User: The target is a DUF2513 domain-containing protein from Oceanithermus sp., and the binder is a small designed protein.
Target sequence: MELDWELFNSILKRVESMPPGDWLQLDDPLEVEHALLLRDGGLVELLDVSTHDGKAVVIKRLTLQGHNYLNHIRNETVYRKLKEYVAQSGGRFAFDVILALAKKYALGLMS
Starting binder sequence: SAAEEEMVRLVKRLIEAFFAGNEREYEETKREIIRLAKRNGMSKRVVVFLARATLRRYKKYDGKRKREFMRKVEEFASELE

Folding the sequences together gives this model.
Amino acid sequence: MELDWELFNSILKRVESMPPGDWLQLDDPLEVEHALLLRDGGLVELLDVSTHDGKAVVIKRLTLQGHNYLNHIRNETVYRKLKEYVAQSGGRFAFDVILALAKKYALGLMS
Amino acid sequence: SAAEEEMVRLVKRLIEAFFAGNEREYEETKREIIRLAKRNGMSKRVVVFLARATLRRYKKYDGKRKREFMRKVEEFASELE
């Protein structure tokens, strides 16, 4: 499965936009796999509600790291630099590198 | 949480018992769900949400019976209000 950076971002933004106490159910196979990777990366908390008939998850909230990542990429310069990295990778990026670069670029703008 | 993960496991057992016609297992699992929810302060809203989200993944079950199952969950989860 090829990773889609903008899909990661879209899922995180959807979780952020939910009212407090509301949870996001995902059952599209591509979205589910991306959400599981976001959980593994420490950006969301979720419950796996998969059955024999199909996978699904329920995302409860962003973690602090998830919030911080979204805040970093709201800066247009940070977002653009990450987009360039993803493009240069030919779409074969590592998400842990994305997180590190987002923080690095955001810190580079502090002065 | 561990309690929420256990609730999902119990919901799966409840669904499978209901659709298999295993009334003994259904009633036992229902009692476990209520006890777990009360012990952990889980609201009716959470229990119903998890039941619906999980049930949705059982593609082969009859839709009318799925609606009946959810009505029963709404009814017994009212004990958590």
Neither structures nor outcomes here are measured: a computational model predicts each interface and scores it, and the binding changes are read from that.
The first round tries K12H in helix 1 of the binder. How does it do?

Expert: K12H is predicted to impair binding, so the starting design remains the working design. The binder's K12 side chain hydrogen-bonds to the backbone of the target's S50, and H12 keeps that bond. The contacts therefore don't explain the loss. Histidine is shorter and mostly uncharged, which may matter.

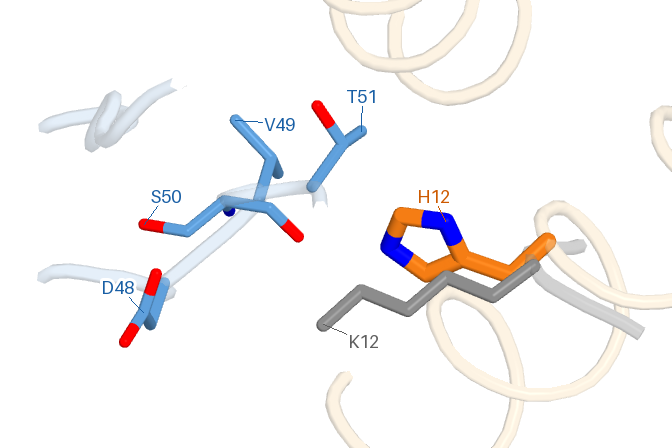
K12H, with the old side chain in gray, the new one in orange and target residues including V49 and S50 in blue. In every panel, a dashed line is a polar contact in that particular model; the description keeps to bonds found in a majority of the models.

User: Next is E4D, also in helix 1, which shortens an acidic side chain. What happens?

Expert: It comes out level with the working design in the prediction, and is not carried forward. The binder's E4 lies against the target's L47 and K60 and forms a salt bridge with K60. D4 keeps the salt bridge and the L47 contact but no longer rests along K60. Keeping the negative charge is probably what counts.

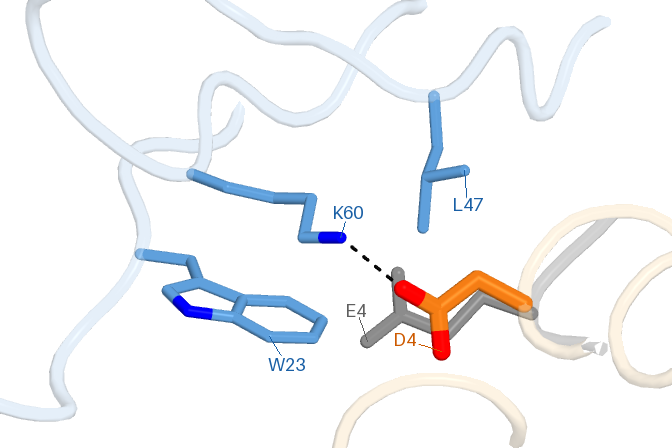
E4D beside the target's W23, L47 and K60.

User: Then Y58F, in the loop after helix 3. Does losing the hydroxyl change anything?

Expert: No real change is predicted, and Y58 stays. Tyrosine and phenylalanine both rest against the target's T51 from this loop. The aromatic ring is common to both, so the hydroxyl seems to add little here.

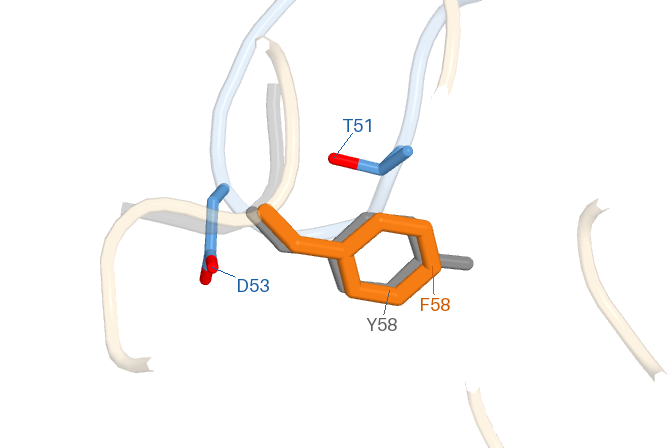
Y58F near the target's T51 and D53.

User: The next round puts a greasier side chain in helix 3: T54I. Better or worse?

Expert: T54I is expected to be a stronger binder, and it becomes the working design. The binder's T54 has only slight contact with the target's V49 and T51, whereas I54 settles firmly against V49. A larger hydrophobic side chain beside a valine is a likely reason for the gain.

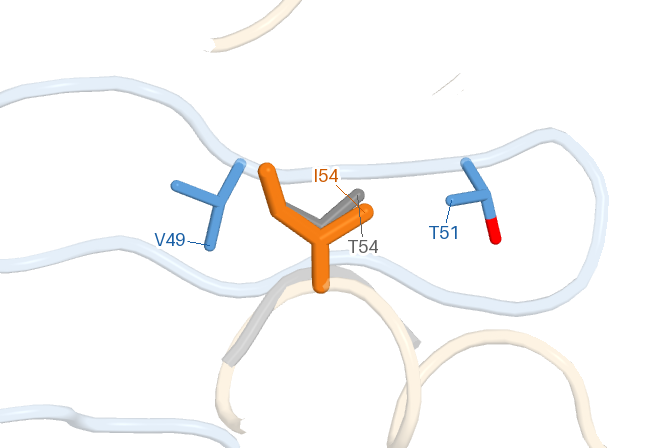
T54I facing the target's V49 and T51.

User: With I54 in place, what does E23K in helix 2 do? It reverses a charge.

Expert: By the score it is neither superior nor inferior, so E23 is kept. Neither E23 nor K23 has a lasting contact with the target. A position this detached from the interface would be expected to tolerate the swap.

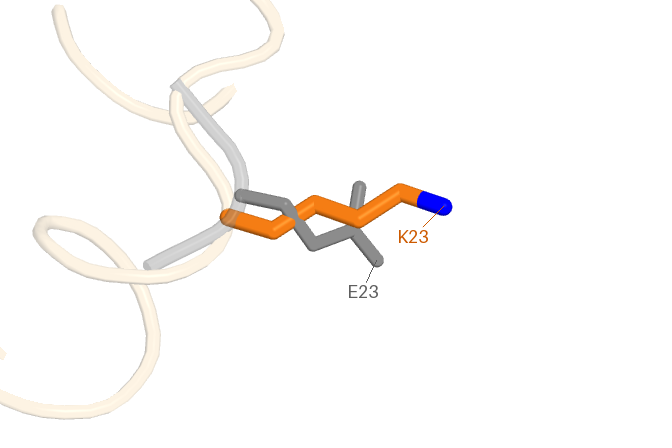
E23K in helix 2, with no target residue close enough to be drawn.

User: Back to position 54 in helix 3, now with an aromatic ring: I54Y?

Expert: I54Y comes out far behind in the prediction, and I54 stays. Isoleucine sits against the target's V49, but with tyrosine the model no longer settles on a reliable placement of the binder, so there are no new contacts to interpret. A bulky, rigid ring may simply not fit here.

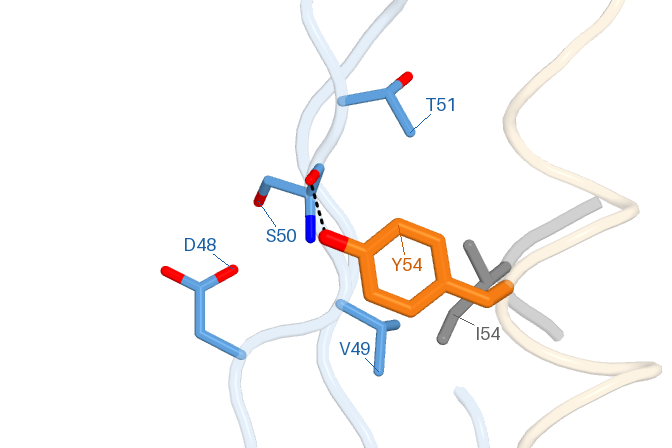
I54Y, drawn with target residues including V49 and S50.

User: E4D gets another try, this time with I54 present. Does the new background matter?

Expert: Apparently not: the substitution again scores about even with the working design, which is unchanged. As before, D4 keeps the salt bridge with the target's K60 and the contact with L47, and gives up only the packing along K60. The shorter acid still appears to do the job.

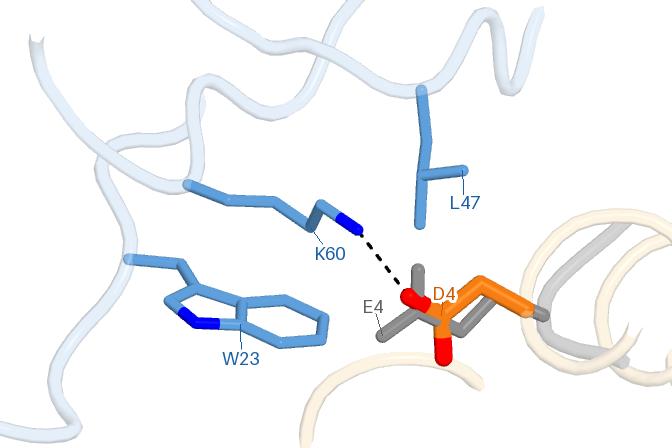
E4D in the design carrying I54, near the target's L47 and K60.

User: What about K12M in helix 1, a long side chain without the charge?

Expert: It is expected to be a weaker binder, and K12 is retained. M12 loses the hydrogen bond to the backbone of the target's S50 and rests on V49 instead. The lost bond may contribute, but H12 keeps it and also falls behind. What the two losing substitutions share is a weaker or absent positive charge.

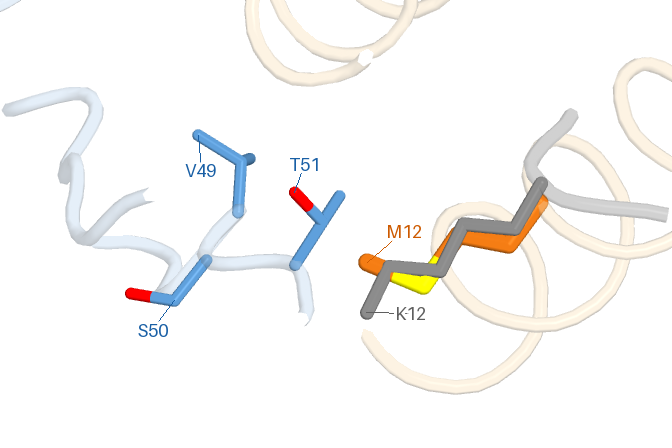
K12M near the target's V49, S50 and T51.

User: And E5L, one position along from E4 in helix 1?

Expert: E5L is inferior by the score, so E5 stays. Both E5 and L5 only graze the target's L47. The hydrophobic side chain gains no clear foothold there, and the contacts leave its predicted loss unexplained.

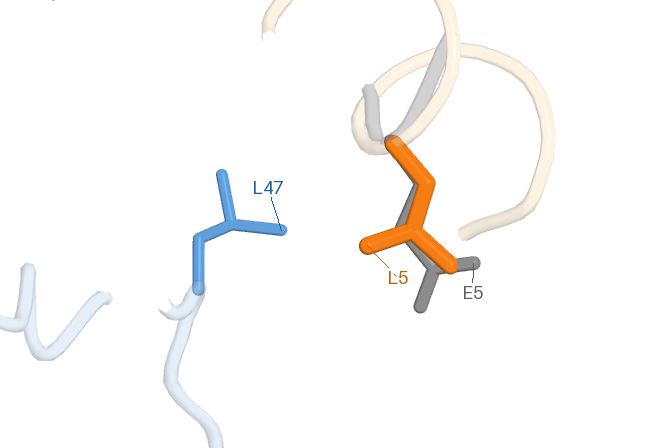
E5L beside the target's L47.

User: Now L50K in helix 3, a hydrophobic residue exchanged for a charged one. Your reading?

Expert: L50K is predicted to impair binding severely, and L50 is kept. The leucine lies against the target's W23. With lysine, the model finds no dependable arrangement of the two proteins, so the new contacts can't be read. Replacing a hydrophobic side chain with a charged one next to tryptophan is a plausible cause.

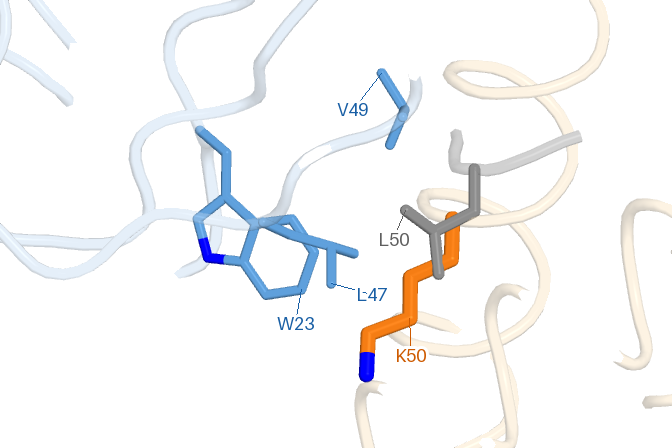
L50K near the target's W23, L47 and V49.

User: Would a smaller, uncharged polar residue do better there, as in L50N?

Expert: L50N is also expected to be a far weaker binder than the working design, which does not change. Once more the contact between the binder's L50 and the target's W23 gives way to an uncertain placement. Lysine and asparagine differ in size and charge but are both polar, which suggests that this position needs a hydrophobic side chain.

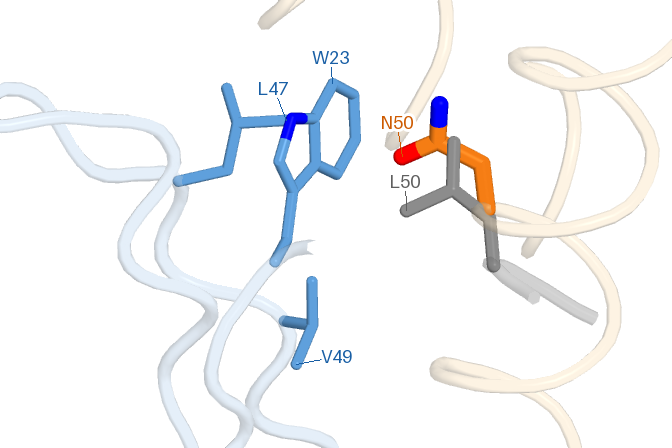
L50N near the target's W23, L47 and V49.

User: A53T, also in helix 3, makes a small residue slightly larger and polar. What follows?

Expert: It is about equal to the working design by the score, and A53 remains. A53 makes a hydrogen bond to the target's Q25 through its own backbone. T53 loses that bond but rests its side chain against Q25, so the two effects may roughly cancel.

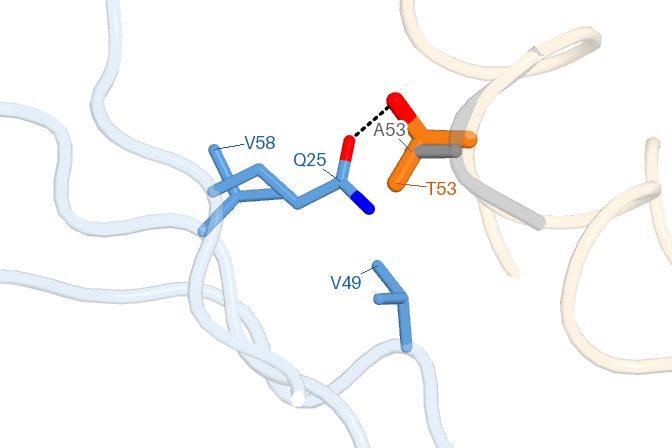
A53T near the target's Q25, V49 and V58.

User: E4S in helix 1 keeps a polar group but drops the charge. Is that enough?

Expert: Not in the prediction, where E4S comes out behind, so E4 stays. S4 still touches the target's L47 and hydrogen-bonds to K60, but the salt bridge is gone. An uncharged partner is probably a poorer match for that lysine than an acid.

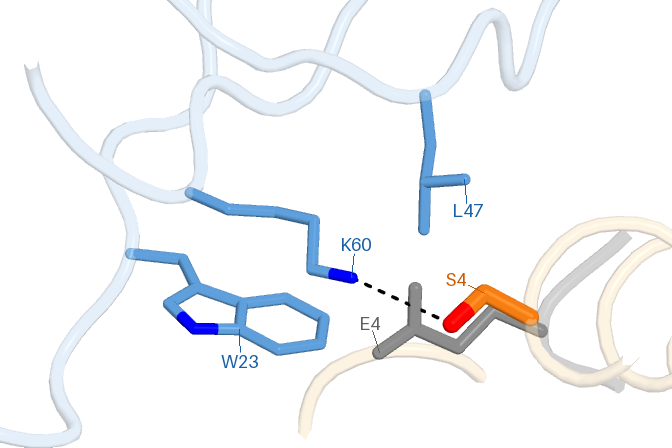
E4S beside the target's W23, L47 and K60.

User: Next, V46K in helix 3 swaps a hydrophobic residue for a long, charged one. How does it fare?

Expert: V46K is predicted to improve binding, and it joins I54 in the working design. The binder's V46 and K46 both lie against the target's W23, and E4 now touches W23 as well. Lysine's positive charge can sit favorably near an aromatic ring, which may help, though the shift at E4 may also play a part.

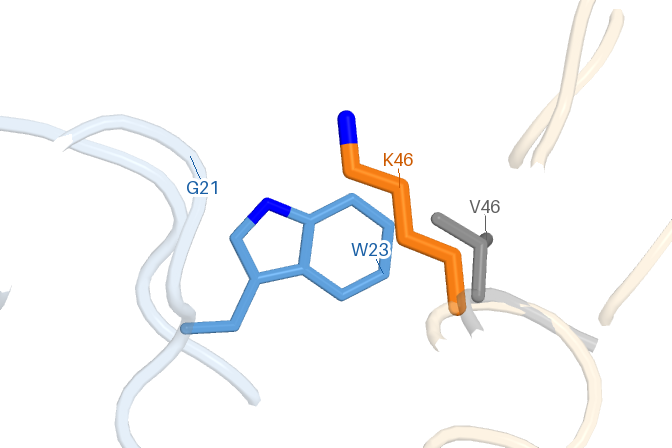
V46K near the target's G21 and W23.

User: With K46 and I54 in place, R57Q removes a positive charge from the end of helix 3. What is the result?

Expert: R57Q comes out ahead in the prediction and is carried forward. R57 has a salt bridge with the target's D27 and touches D27, T51 and A56. Q57 gives up D27, keeps its own backbone's hydrogen bond to T51, and lies against T51, G54 and A56. The gain despite a lost salt bridge is surprising; perhaps neutral glutamine suits this loop better.

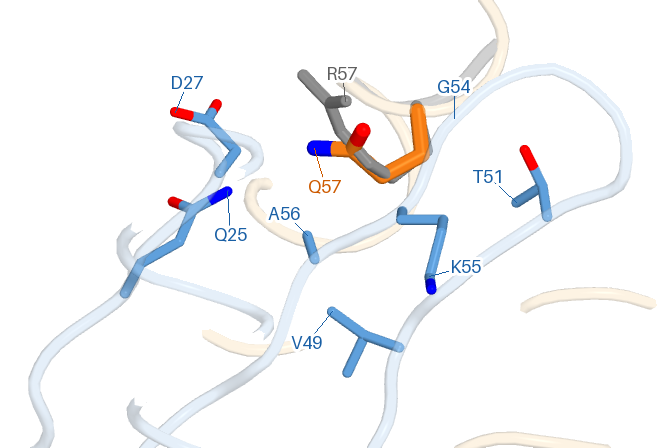
R57Q among target residues including D27, T51, G54 and A56.

User: Position 53 comes up again, with a hydrophobic side chain: A53V?

Expert: A53V neither gains nor loses noticeably by the score, so A53 stays. V53 rests against the target's Q25, as A53 does, and adds V49. Meanwhile the binder's F49 loses its contact with Q25. The gain and the loss may offset each other.

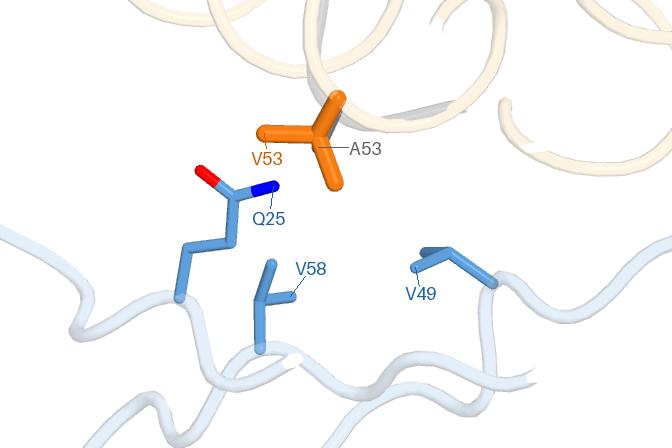
A53V near the target's Q25, V49 and V58.

User: And E4I, which makes position 4 hydrophobic?

Expert: E4I is expected to be a weaker binder, and E4 is kept. I4 still lies against the target's W23 and L47 but loses both the packing and the salt bridge with K60. The binder's F49 also lets go of Q25. As with serine, the missing negative charge is the likeliest reason.

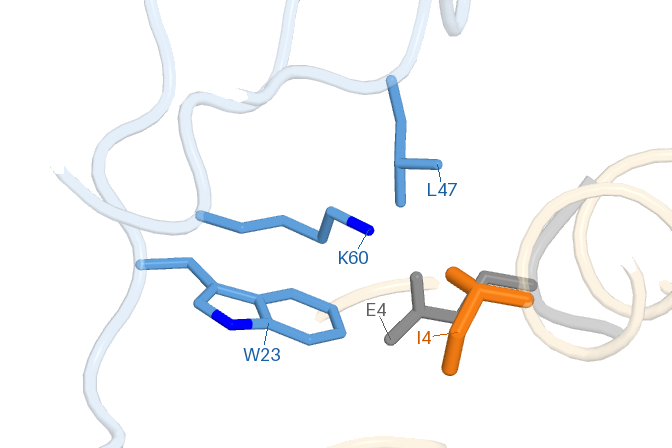
E4I beside the target's W23, L47 and K60.

User: What if F49M replaces the aromatic ring in helix 3 with a flexible hydrophobic chain?

Expert: F49M is inferior by the score, so F49 remains. The phenylalanine touches the target's W23, Q25 and V58, while M49 holds on to W23 alone. Elsewhere, E4 loses W23 and Q57 loses G54. Methionine is hydrophobic too, so the flat aromatic ring itself may matter here.

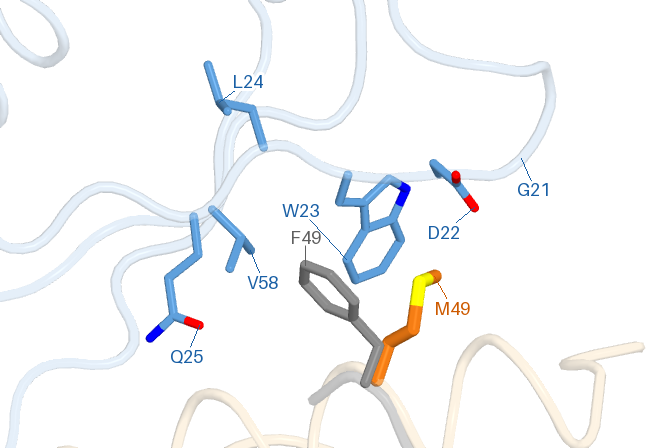
F49M near target residues including W23, Q25 and V58.

User: I54R puts a long, charged side chain at position 54. Does it hold up?

Expert: It does, with no meaningful predicted difference from the working design, which keeps I54. R54 still lies against the target's V49, and its side chain hydrogen-bonds to the backbone of S50. The binder's K12 loses its own bond to S50, while V8 gains L47 and V49. These exchanges may balance out.

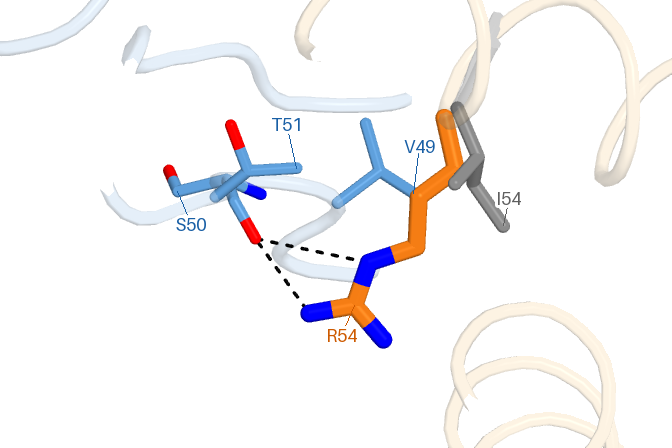
I54R near the target's V49, S50 and T51.

User: So which design stands at the end, and how does it compare with the start?

Expert: The best design carries T54I + V46K + R57Q, and is predicted to be a far stronger binder than the starting one. In its modelled interface, K46 also hydrogen-bonds to the backbone of the target's G21.
Final binder sequence: SAAEEEMVRLVKRLIEAFFAGNEREYEETKREIIRLAKRNGMSKRKVVFLARAILRQYKKYDGKRKREFMRKVEEFASELE

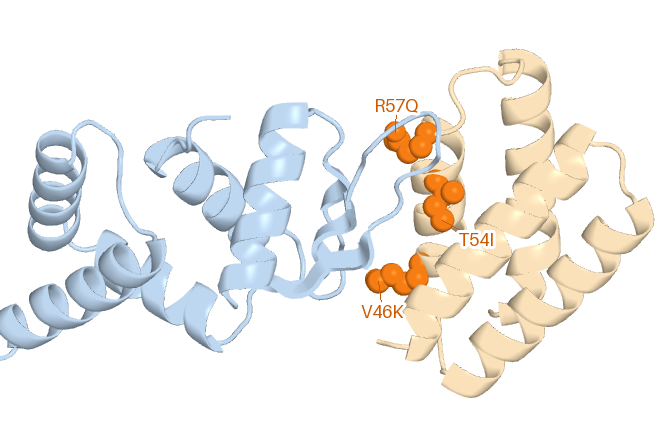
The whole final complex, with the target in pale blue, the binder in pale orange and the side chains of T54I, V46K and R57Q as orange spheres.

User: What does this target want from a binder, then?

Expert: The predictions favor a hydrophobic and aromatic core around the target's W23. Position 50 should stay hydrophobic, since both polar replacements fail badly, and position 49 favors phenylalanine over methionine. At the edge of W23, position 46 does better with lysine than with valine.

Position 4 needs an acid to pair with the target's K60: aspartate matches glutamate, while serine and isoleucine fall behind. Position 12 favors lysine over histidine and methionine, though the reason is less certain.

Beside the target's V49, position 54 favors isoleucine over threonine and accepts arginine, but tyrosine is best avoided. At position 57, glutamine is favored over arginine, so an extra salt bridge is not always a gain.

Some positions are forgiving: 53 takes alanine, threonine or valine, 58 takes either aromatic tried, and 23 lies away from the interface. Leucine at position 5 is disfavored for no clear reason. All of this is what the model favors; whether any of these designs really binds remains unknown.